Reshaping a nanobody against a RES domain-containing protein

The nanobody covers a helical face of its target, a RES domain-containing protein from Cyanobacteriota, along with neighbouring strands and loops. All structures and effects on binding described here are computed, not measured.

Target sequence: MGTAFSNPRLLRFSDHGAPYRGHWVIYAASQADGYAACHEVCEHGHSLQVVEQRQLPNALEARRFSTHLILHGWTPDEVHSDQGYSLLGA

Starting nanobody: QVQLVESGGGLVQAGGSLRLSCAASGSTSDVLIMGWYRQAPGKQRDFLAVIDVGDITSYADSVKGRFTISRDNAKNTAYLQMNSLKVEDTAVYYCAAFDLGEELKAYWGQGTQVTVSS

Backbone model:
């Protein structure tokens, strides 16, 4: 199983009504304005699997995708105020 | 900085109704999604309902048809009307507000207890 992104970030969304569906995670790209969103699933001690990935070319598109996730029942689990947060650790 | 205050919780008999309110204060934004969540003892926090500034809503399947979210944007207040309450609805209910600027900012209330007795 490959690693996700090395970029720091930071928005993690879970479906608590269906935890087996894993998480969506949004990462800032290494270049200024871009983001990537990864749908990540980890079953029963298995390695993390990225089952879907999207490129989000700017902050507006990242915001729109985050809104879409929330409106479809995905809950931000680890939301930081003004500071970035990496769900993949440091 | 946004602060959220929930009210309206309490003790109610099964089959009854409660209306929760969540008032947002401080530096508010036109970009907020407001929502309701709950957490029963020993369980993860569960999503219940969200509403955006355009009144688009979404509900968890477990509460669809029984719970209704609404908001008053002029007062920065969200409401959760809870009907046909069941003992399984017993939990601490949390209001949330999400500011979706360049970085997601989430604000959570302190929670209000809802207890449904049989």
């Amino acid at each position: 199983m490959g690693t996700a992104f090395s970029n720091p970030r930071l928005l993690r969304f879970s479906d608590h009504g269906a935890p087996y569906r894993g998480h969506w995670v949004i990462y800032a790209a290494s270049q200024a304005d871009g983001y990537a969103a990864c749908h990540e699933v980890c079953e029963h001690g298995h390695s993390l699997q990225v089952v879907e990935q999207r490129q989000l070319p700017n902050a507006l598109e990242a915001r729109r995708f985050s809104t879409h996730l929330i409106l479809h029942g995905w809950t931000p689990d680890e939301v930081h105020s003004d500071q970035g947060y990496s769900l993949l650790g440091a | 900085q946004v602060q959220l205050v929930e009210s309206g919780g309490g003790l109610v008999q099964a089959g009854g109704s409660l209306r929760l309110s969540c008032a947002a204060s401080g530096s508010t934004s036109d970009v907020l999604i407001m929502g309701w969540y709950r957490q029963a003892p020993g369980k993860q926090r569960d999503f219940l309902a969200v509403i955006d500034v355009g009144d688009i809503t979404s509900y968890a399947d477990s509460v669809k048809g029984r719970f209704t979210i609404s908001r008053d944007n002029a007062k920065n207040t969200a409401y959760l009307q809870m009907n046909s309450l069941k003992v399984e609805d017993t939990a601490v209910y949390y209001c949330a507000a999400f500011d979706l600027g360049e970085e997601l900012k989430a604000y959570w209330g302190q929670g209000t207890q809802v207890t449904v007795s049989s």

Numbering runs sequentially along each chain and follows no antibody scheme. At the start, binder Ile33 in CDR1 lies against Thr67 and Ile70 of the target helix, while Val50 and Ser58 in CDR2 meet target Leu71. From CDR3, Phe98 touches target Ile70 and Pro76, Leu100 target Arg63 and Thr67, and Leu104 target Leu11 and Phe13. Framework residues Tyr37 and Phe47 rest on target Thr75 and Gly73, respectively. Each step makes replacements in the baseline, the best nanobody so far, and is judged against it.

1. What does I56A+F98Y do? Binder Ile56 only grazes target Leu71, while Phe98 sits against target Ile70 and Pro76. Prediction: The pair is expected to hurt, and the baseline stays. No reliable pose emerges. Tyrosine's hydroxyl may be unwelcome on this nonpolar patch, but the shorter side chain at CDR2 position 56 could also be responsible.

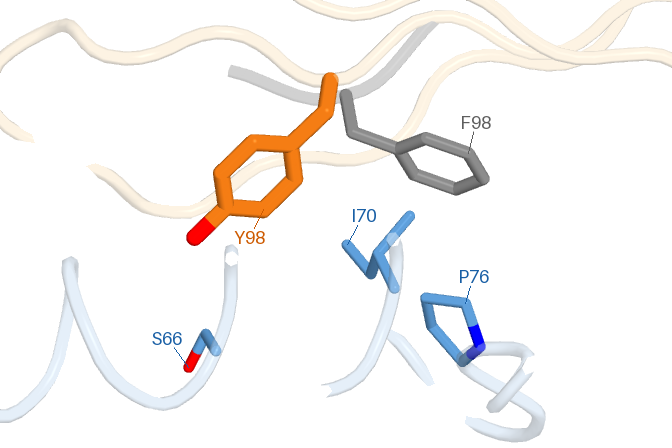
F98Y laid onto the baseline pose near target Ser66, Ile70 and Pro76, with the old side chain gray, the new one orange and target residues blue. Each close-up shows one of several predicted models, with close polar atoms joined by dashes; the text follows the consensus of the predictions, so the two can differ.

2. How does F98E fare, putting an acid where the binder's ring meets target Ile70 and Pro76? Prediction: Predicted binding is weaker, so Phe98 stays. The variant cannot be placed with confidence. Since this replacement comes alone, position 98 itself matters, probably because a charged group is costly to bury against hydrocarbon side chains and cannot reproduce the ring's packing.

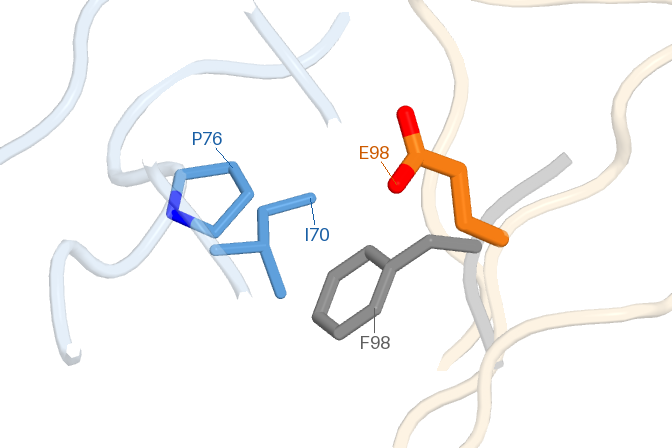
F98E laid onto the baseline pose beside target Ile70 and Pro76.

3. What follows from F98G+L100F? Binder Phe98 covers target Ile70 and Pro76; Leu100 touches target Arg63 and Thr67, and its backbone hydrogen-bonds to that arginine. Prediction: This variant is expected to be a weaker binder and is set aside. Its pose is uncertain. A ring at position 100 apparently does not make up for the one removed, and glycine may also loosen CDR3.

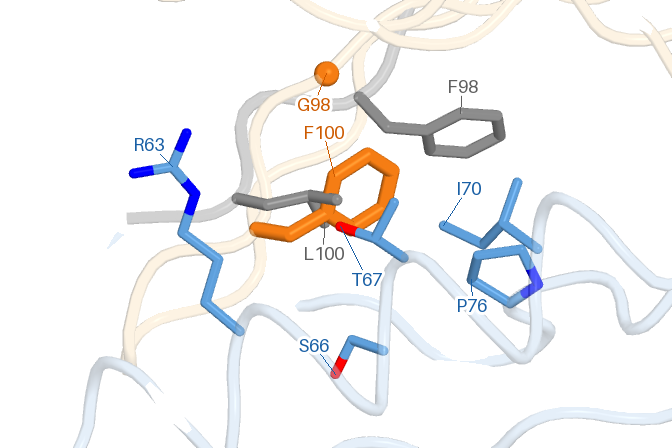
F98G+L100F on the baseline pose, with target Arg63, Ser66, Thr67, Ile70 and Pro76.

4. What happens with V31Y+E102D? Neither binder residue, Val31 in CDR1 or Glu102 in CDR3, has a steady contact with the target. Prediction: The modelled interface improves, and both replacements enter the baseline. In a shifted pose, Tyr31 lies against target Arg63 and Asp102 makes a backbone hydrogen bond to target Ser86. Binder Tyr37 gains a hydrogen bond to target Thr75, and Asp52 and Ile56 settle against target Leu71, although Leu100 leaves target Thr67. Aromatic rings pair well with arginine, which may contribute, but neither replacement is tested alone.

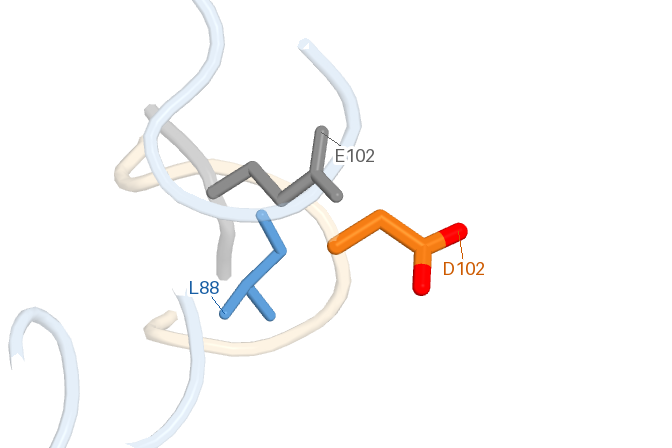
E102D near target Leu88, with the old binder laid onto the new pose.

5. What is the effect of L104V+A106T in CDR3? Binder Leu104 now touches target Leu11 and Pro76, while Ala106 has no consistent partner. Prediction: These replacements are expected to help and are carried forward. The pose moves again: Val104 meets target Leu11 and Tyr85, and Thr106 takes up target Pro76. Binder Leu100 regains target Thr67, while Asp52 eases off target Leu71. Two compact, branched side chains may share this surface better than leucine and alanine do.

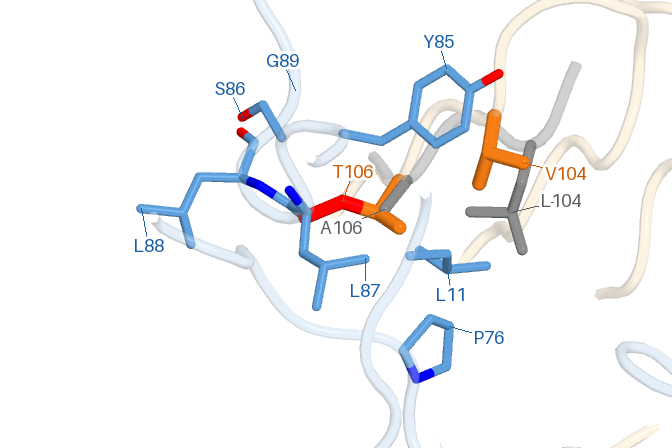
L104V+A106T among target residues including Leu11, Pro76 and Tyr85.

6. How does the interface respond to I33T+F98R? Binder Ile33 contacts target Thr67 and Ile70, and Phe98 shares that Ile70 while also covering target Pro76. Prediction: Predicted binding is much weaker, and the baseline holds. There is no dependable pose to inspect. Both replacements bring polarity to the region around target Ile70, which plausibly spoils a hydrophobic cluster.

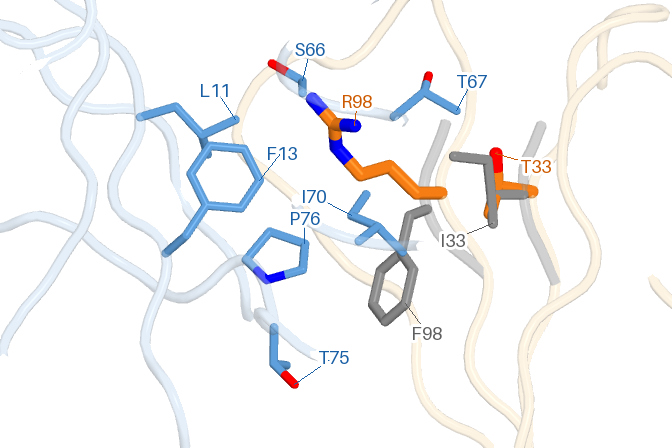
I33T+F98R on the baseline pose, near target Thr67, Ile70, Thr75 and Pro76.

7. What comes of F98Y+V104W? Binder Phe98 rests on target Ile70 and Pro76, and Val104 on target Leu11 and Tyr85. Prediction: The modelled interface deteriorates sharply, so neither is kept. In an altered pose, Tyr98 retains target Pro76 but loses Ile70, and Trp104 reaches target Leu11, Ile26 and Ala62. The hydrogen bond from binder Tyr37 to target Thr75 disappears, as do the contacts of Phe47 with target Gly73 and Leu100 with target Ser66. The added bulk may lever the nanobody out of its seat.

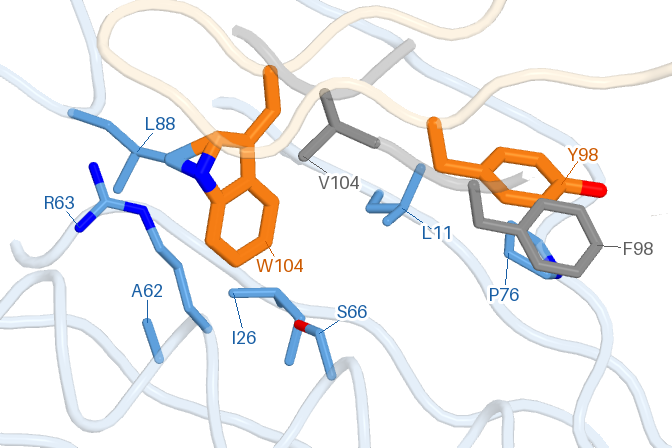
F98Y+V104W among target residues including Leu11, Ile26, Ala62 and Pro76.

8. What does I33S+L100G change? Binder Ile33 and Leu100 both touch target Thr67 and Ile70; Leu100 also meets target Ser66 and makes a backbone hydrogen bond to target Arg63. Prediction: The variant is expected to be a far weaker binder and is dropped. No trustworthy pose is found. Serine and glycine probably leave too little hydrocarbon to cover the helix, though their separate costs are unknown.

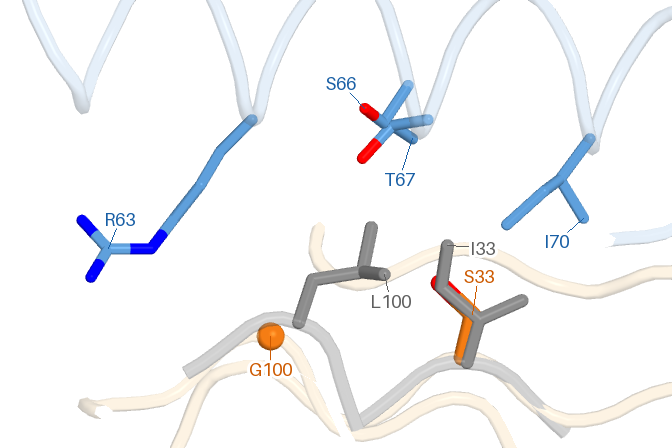
I33S+L100G on the baseline pose, facing target Arg63, Ser66, Thr67 and Ile70.

9. Where does Y31D+F98Y lead? Binder Tyr31 leans on target Arg63, and Phe98 on target Ile70 and Pro76. Prediction: The combination is expected to hurt greatly, leaving the baseline unchanged. Aspartate could in principle pair with the arginine, but no reliable pose supports that idea. Every variant carrying Tyr98 has lost ground, which casts suspicion on the hydroxyl, although it always comes with another replacement.

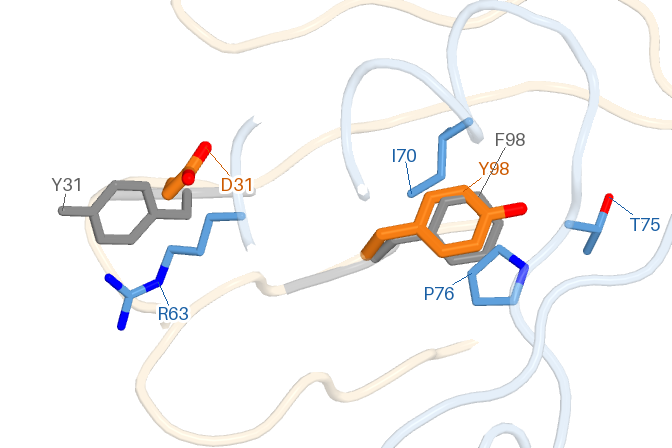
Y31D+F98Y on the baseline pose, with target Arg63, Ile70, Thr75 and Pro76.

10. How does S58L+D102N compare? Binder Ser58 touches target Leu71 and hydrogen-bonds to its backbone; Asp102 at this point only brushes target Arg63 and Tyr85. Prediction: Predicted binding is weaker, and both are discarded. Leu58 contacts target Leu71 and His72, Asn102 makes a backbone hydrogen bond to target Ser86 and touches Gly89, and binder Leu100 gains target Leu88. These added contacts do not explain the result. Leucine may be too bulky at position 58, or the charge at 102 may matter.

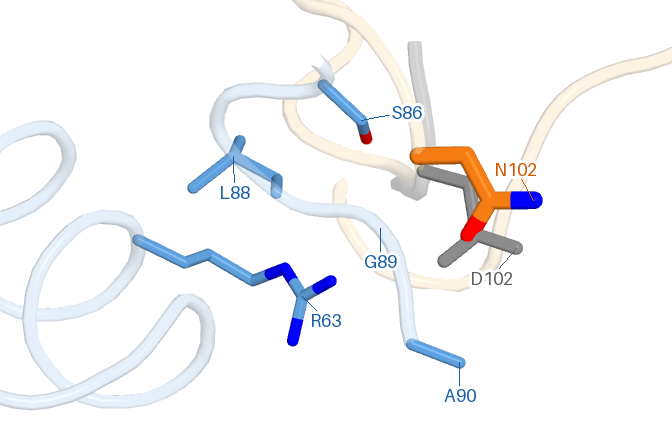
D102N with target Arg63, Ser86, Leu88, Gly89 and Ala90.

11. What about S58G alone, at the binder serine that contacts target Leu71 and bonds to its backbone? Prediction: This variant is expected to be a stronger binder and becomes the baseline. The pose shifts, and Gly58 hardly reaches target Leu71, so the hydrogen bond appears dispensable. Removing the side chain may let the surrounding surfaces settle together, an inference that also fits the result with leucine.

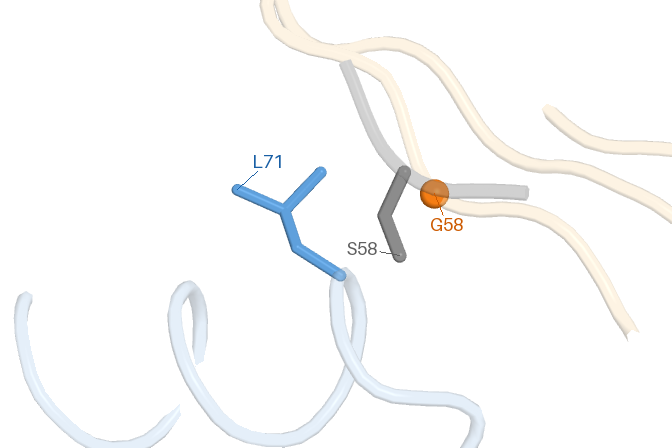
S58G beside target Leu71.

12. What does D52I bring to CDR2, where binder Asp52 just skims target Thr67 and Leu71? Prediction: Predicted binding is about the same, so Asp52 remains. Ile52 does lie against both target residues, as suits a nonpolar side chain. The contacts do not reveal why this brings no net gain.

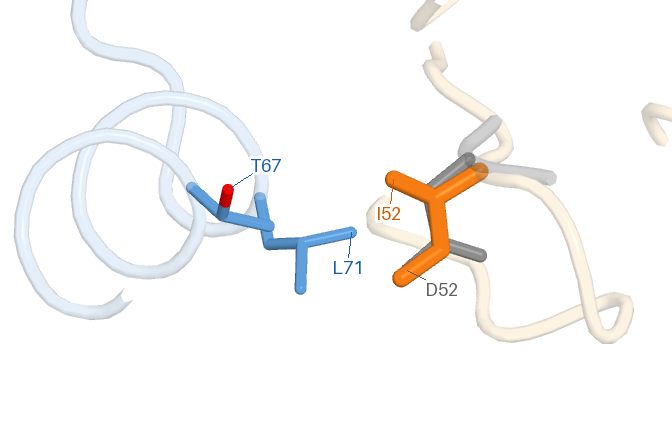
D52I beside target Thr67 and Leu71.

13. What results from D52W+T57R, both in CDR2? Binder Asp52 lightly touches target Thr67 and Leu71, and Thr57 grazes the latter. Prediction: The modelled interface deteriorates severely, and the pair is rejected. The nanobody has no well-defined placement. Because isoleucine is tolerated at 52, loss of the acid is an unlikely sole cause; tryptophan's size or the new arginine is more plausible.

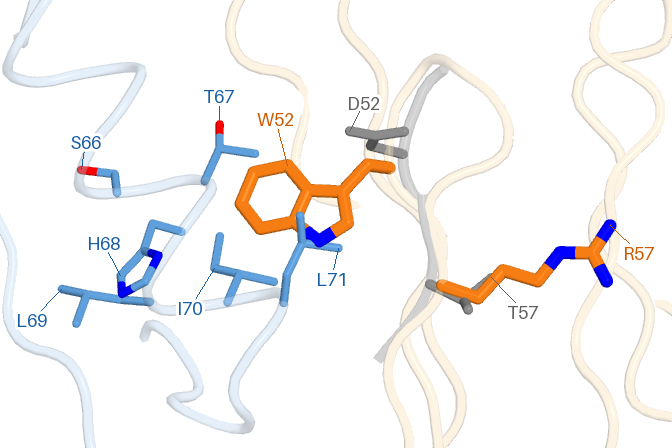
D52W+T57R on the baseline pose, along target Ser66 through Leu71.

14. How does I33Y+D102N turn out? Binder Ile33 sits on target Thr67 and Ile70, while Asp102 now touches target Leu88 and makes a backbone hydrogen bond to target Ser86. Prediction: Predicted binding is far weaker, and the baseline stands. New contacts cannot be assigned reliably. Tyrosine may crowd the helix, but D102N also features in the setback at step 10 and could share the blame.

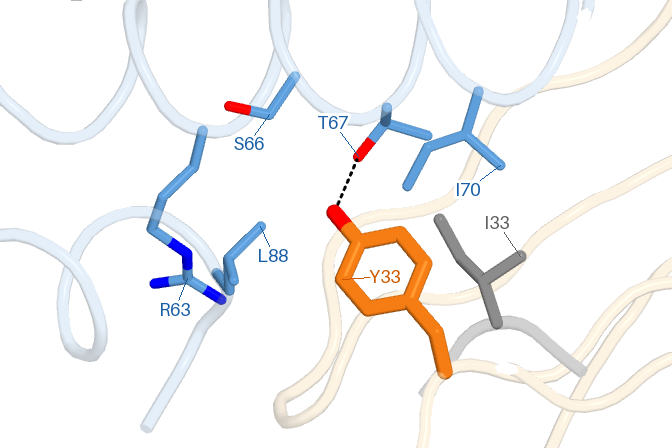
I33Y with target Arg63, Ser66, Thr67, Ile70 and Leu88.

15. What happens under Y31Q+I56F? Binder Tyr31 contacts target Arg63, and Ile56 contacts target Leu71. Prediction: The replacements are expected to hurt badly and are not adopted. The pose changes, taking Gln31 to target Leu88 and Phe56 to target Thr67. Binder Asp52 gains a hydrogen bond to target Thr67, Leu100 reaches target Leu11 and Val104 target Pro76, but Val50 loses target Leu71. The new contacts seemingly fail to repay the packing lost on Arg63 and Leu71 of the target helix.

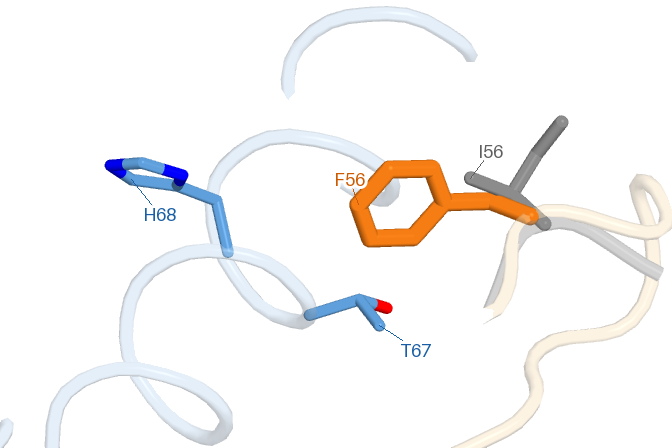
I56F near target Thr67 and His68, with the old binder laid onto the new pose.

16. What does E103G do in CDR3, where binder Glu103 has no lasting contact with the target? Prediction: The modelled interface is essentially as good as before, and Glu103 is retained. Gly103 brushes target Tyr85, and binder Val104 picks up target Pro76. The side chain at 103 probably contributes little.

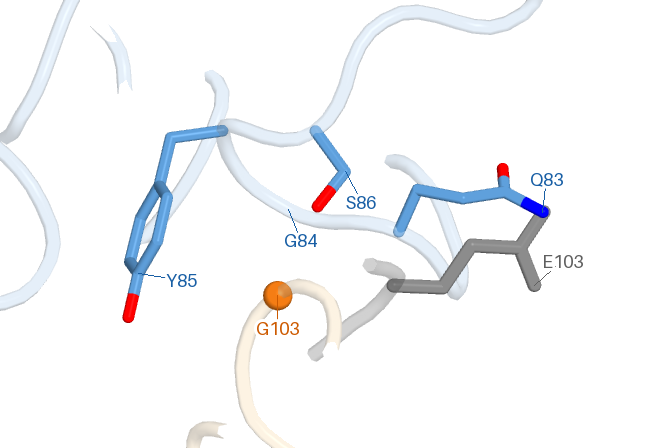
E103G near target Gln83, Gly84, Tyr85 and Ser86.

The best design overall comes from step 11 and carries V31Y+S58G+E102D+L104V+A106T. It is expected to be a much stronger binder than the starting nanobody, and its interface is predicted with moderate confidence.

Final nanobody: QVQLVESGGGLVQAGGSLRLSCAASGSTSDYLIMGWYRQAPGKQRDFLAVIDVGDITGYADSVKGRFTISRDNAKNTAYLQMNSLKVEDTAVYYCAAFDLGDEVKTYWGQGTQVTVSS

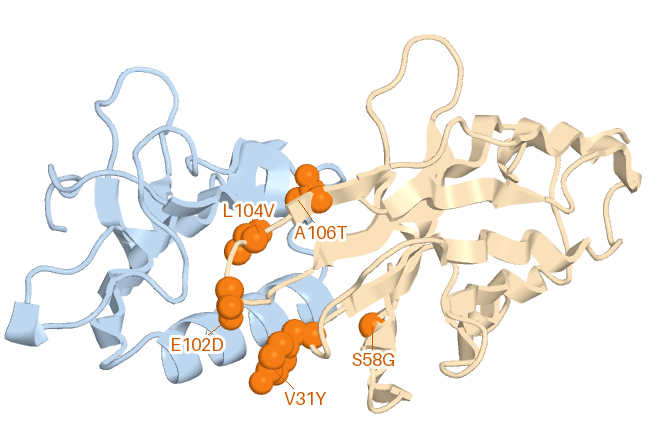
The final complex, with the target pale blue, the binder pale orange and side chains that differ from the start as orange spheres.

Against this target, the predictions favor closely fitted, nonpolar cover for the helix. Binder Ile33 and Leu100 cover target Thr67 and Ile70, Val50 and Ile56 meet target Leu71, and Phe98 bridges from target Ile70 to Thr75 and Pro76. Every variant that replaces Phe98 fares worse, though only glutamate is tested alone.

Around that core, they favor an aromatic residue at binder position 31 against target Arg63, aspartate at 102 beside target Ser86 and Leu88, a compact valine at 104 against target Leu11, Val79 and Leu87, and threonine at 106 on target Pro76. These arrive in pairs, so only glycine at 58 has a predicted benefit of its own on display. The binder's framework completes the surface, with Tyr37 and Trp108 on target Thr75 and Phe47 on target Gly73.

The predictions argue against charge at binder position 98 and, less directly, against shrinking 33 and 100, giving up Tyr31, or placing large rings at 33, 52, 56 or 104. They favor keeping the helix snugly covered over collecting extra contacts at the edges.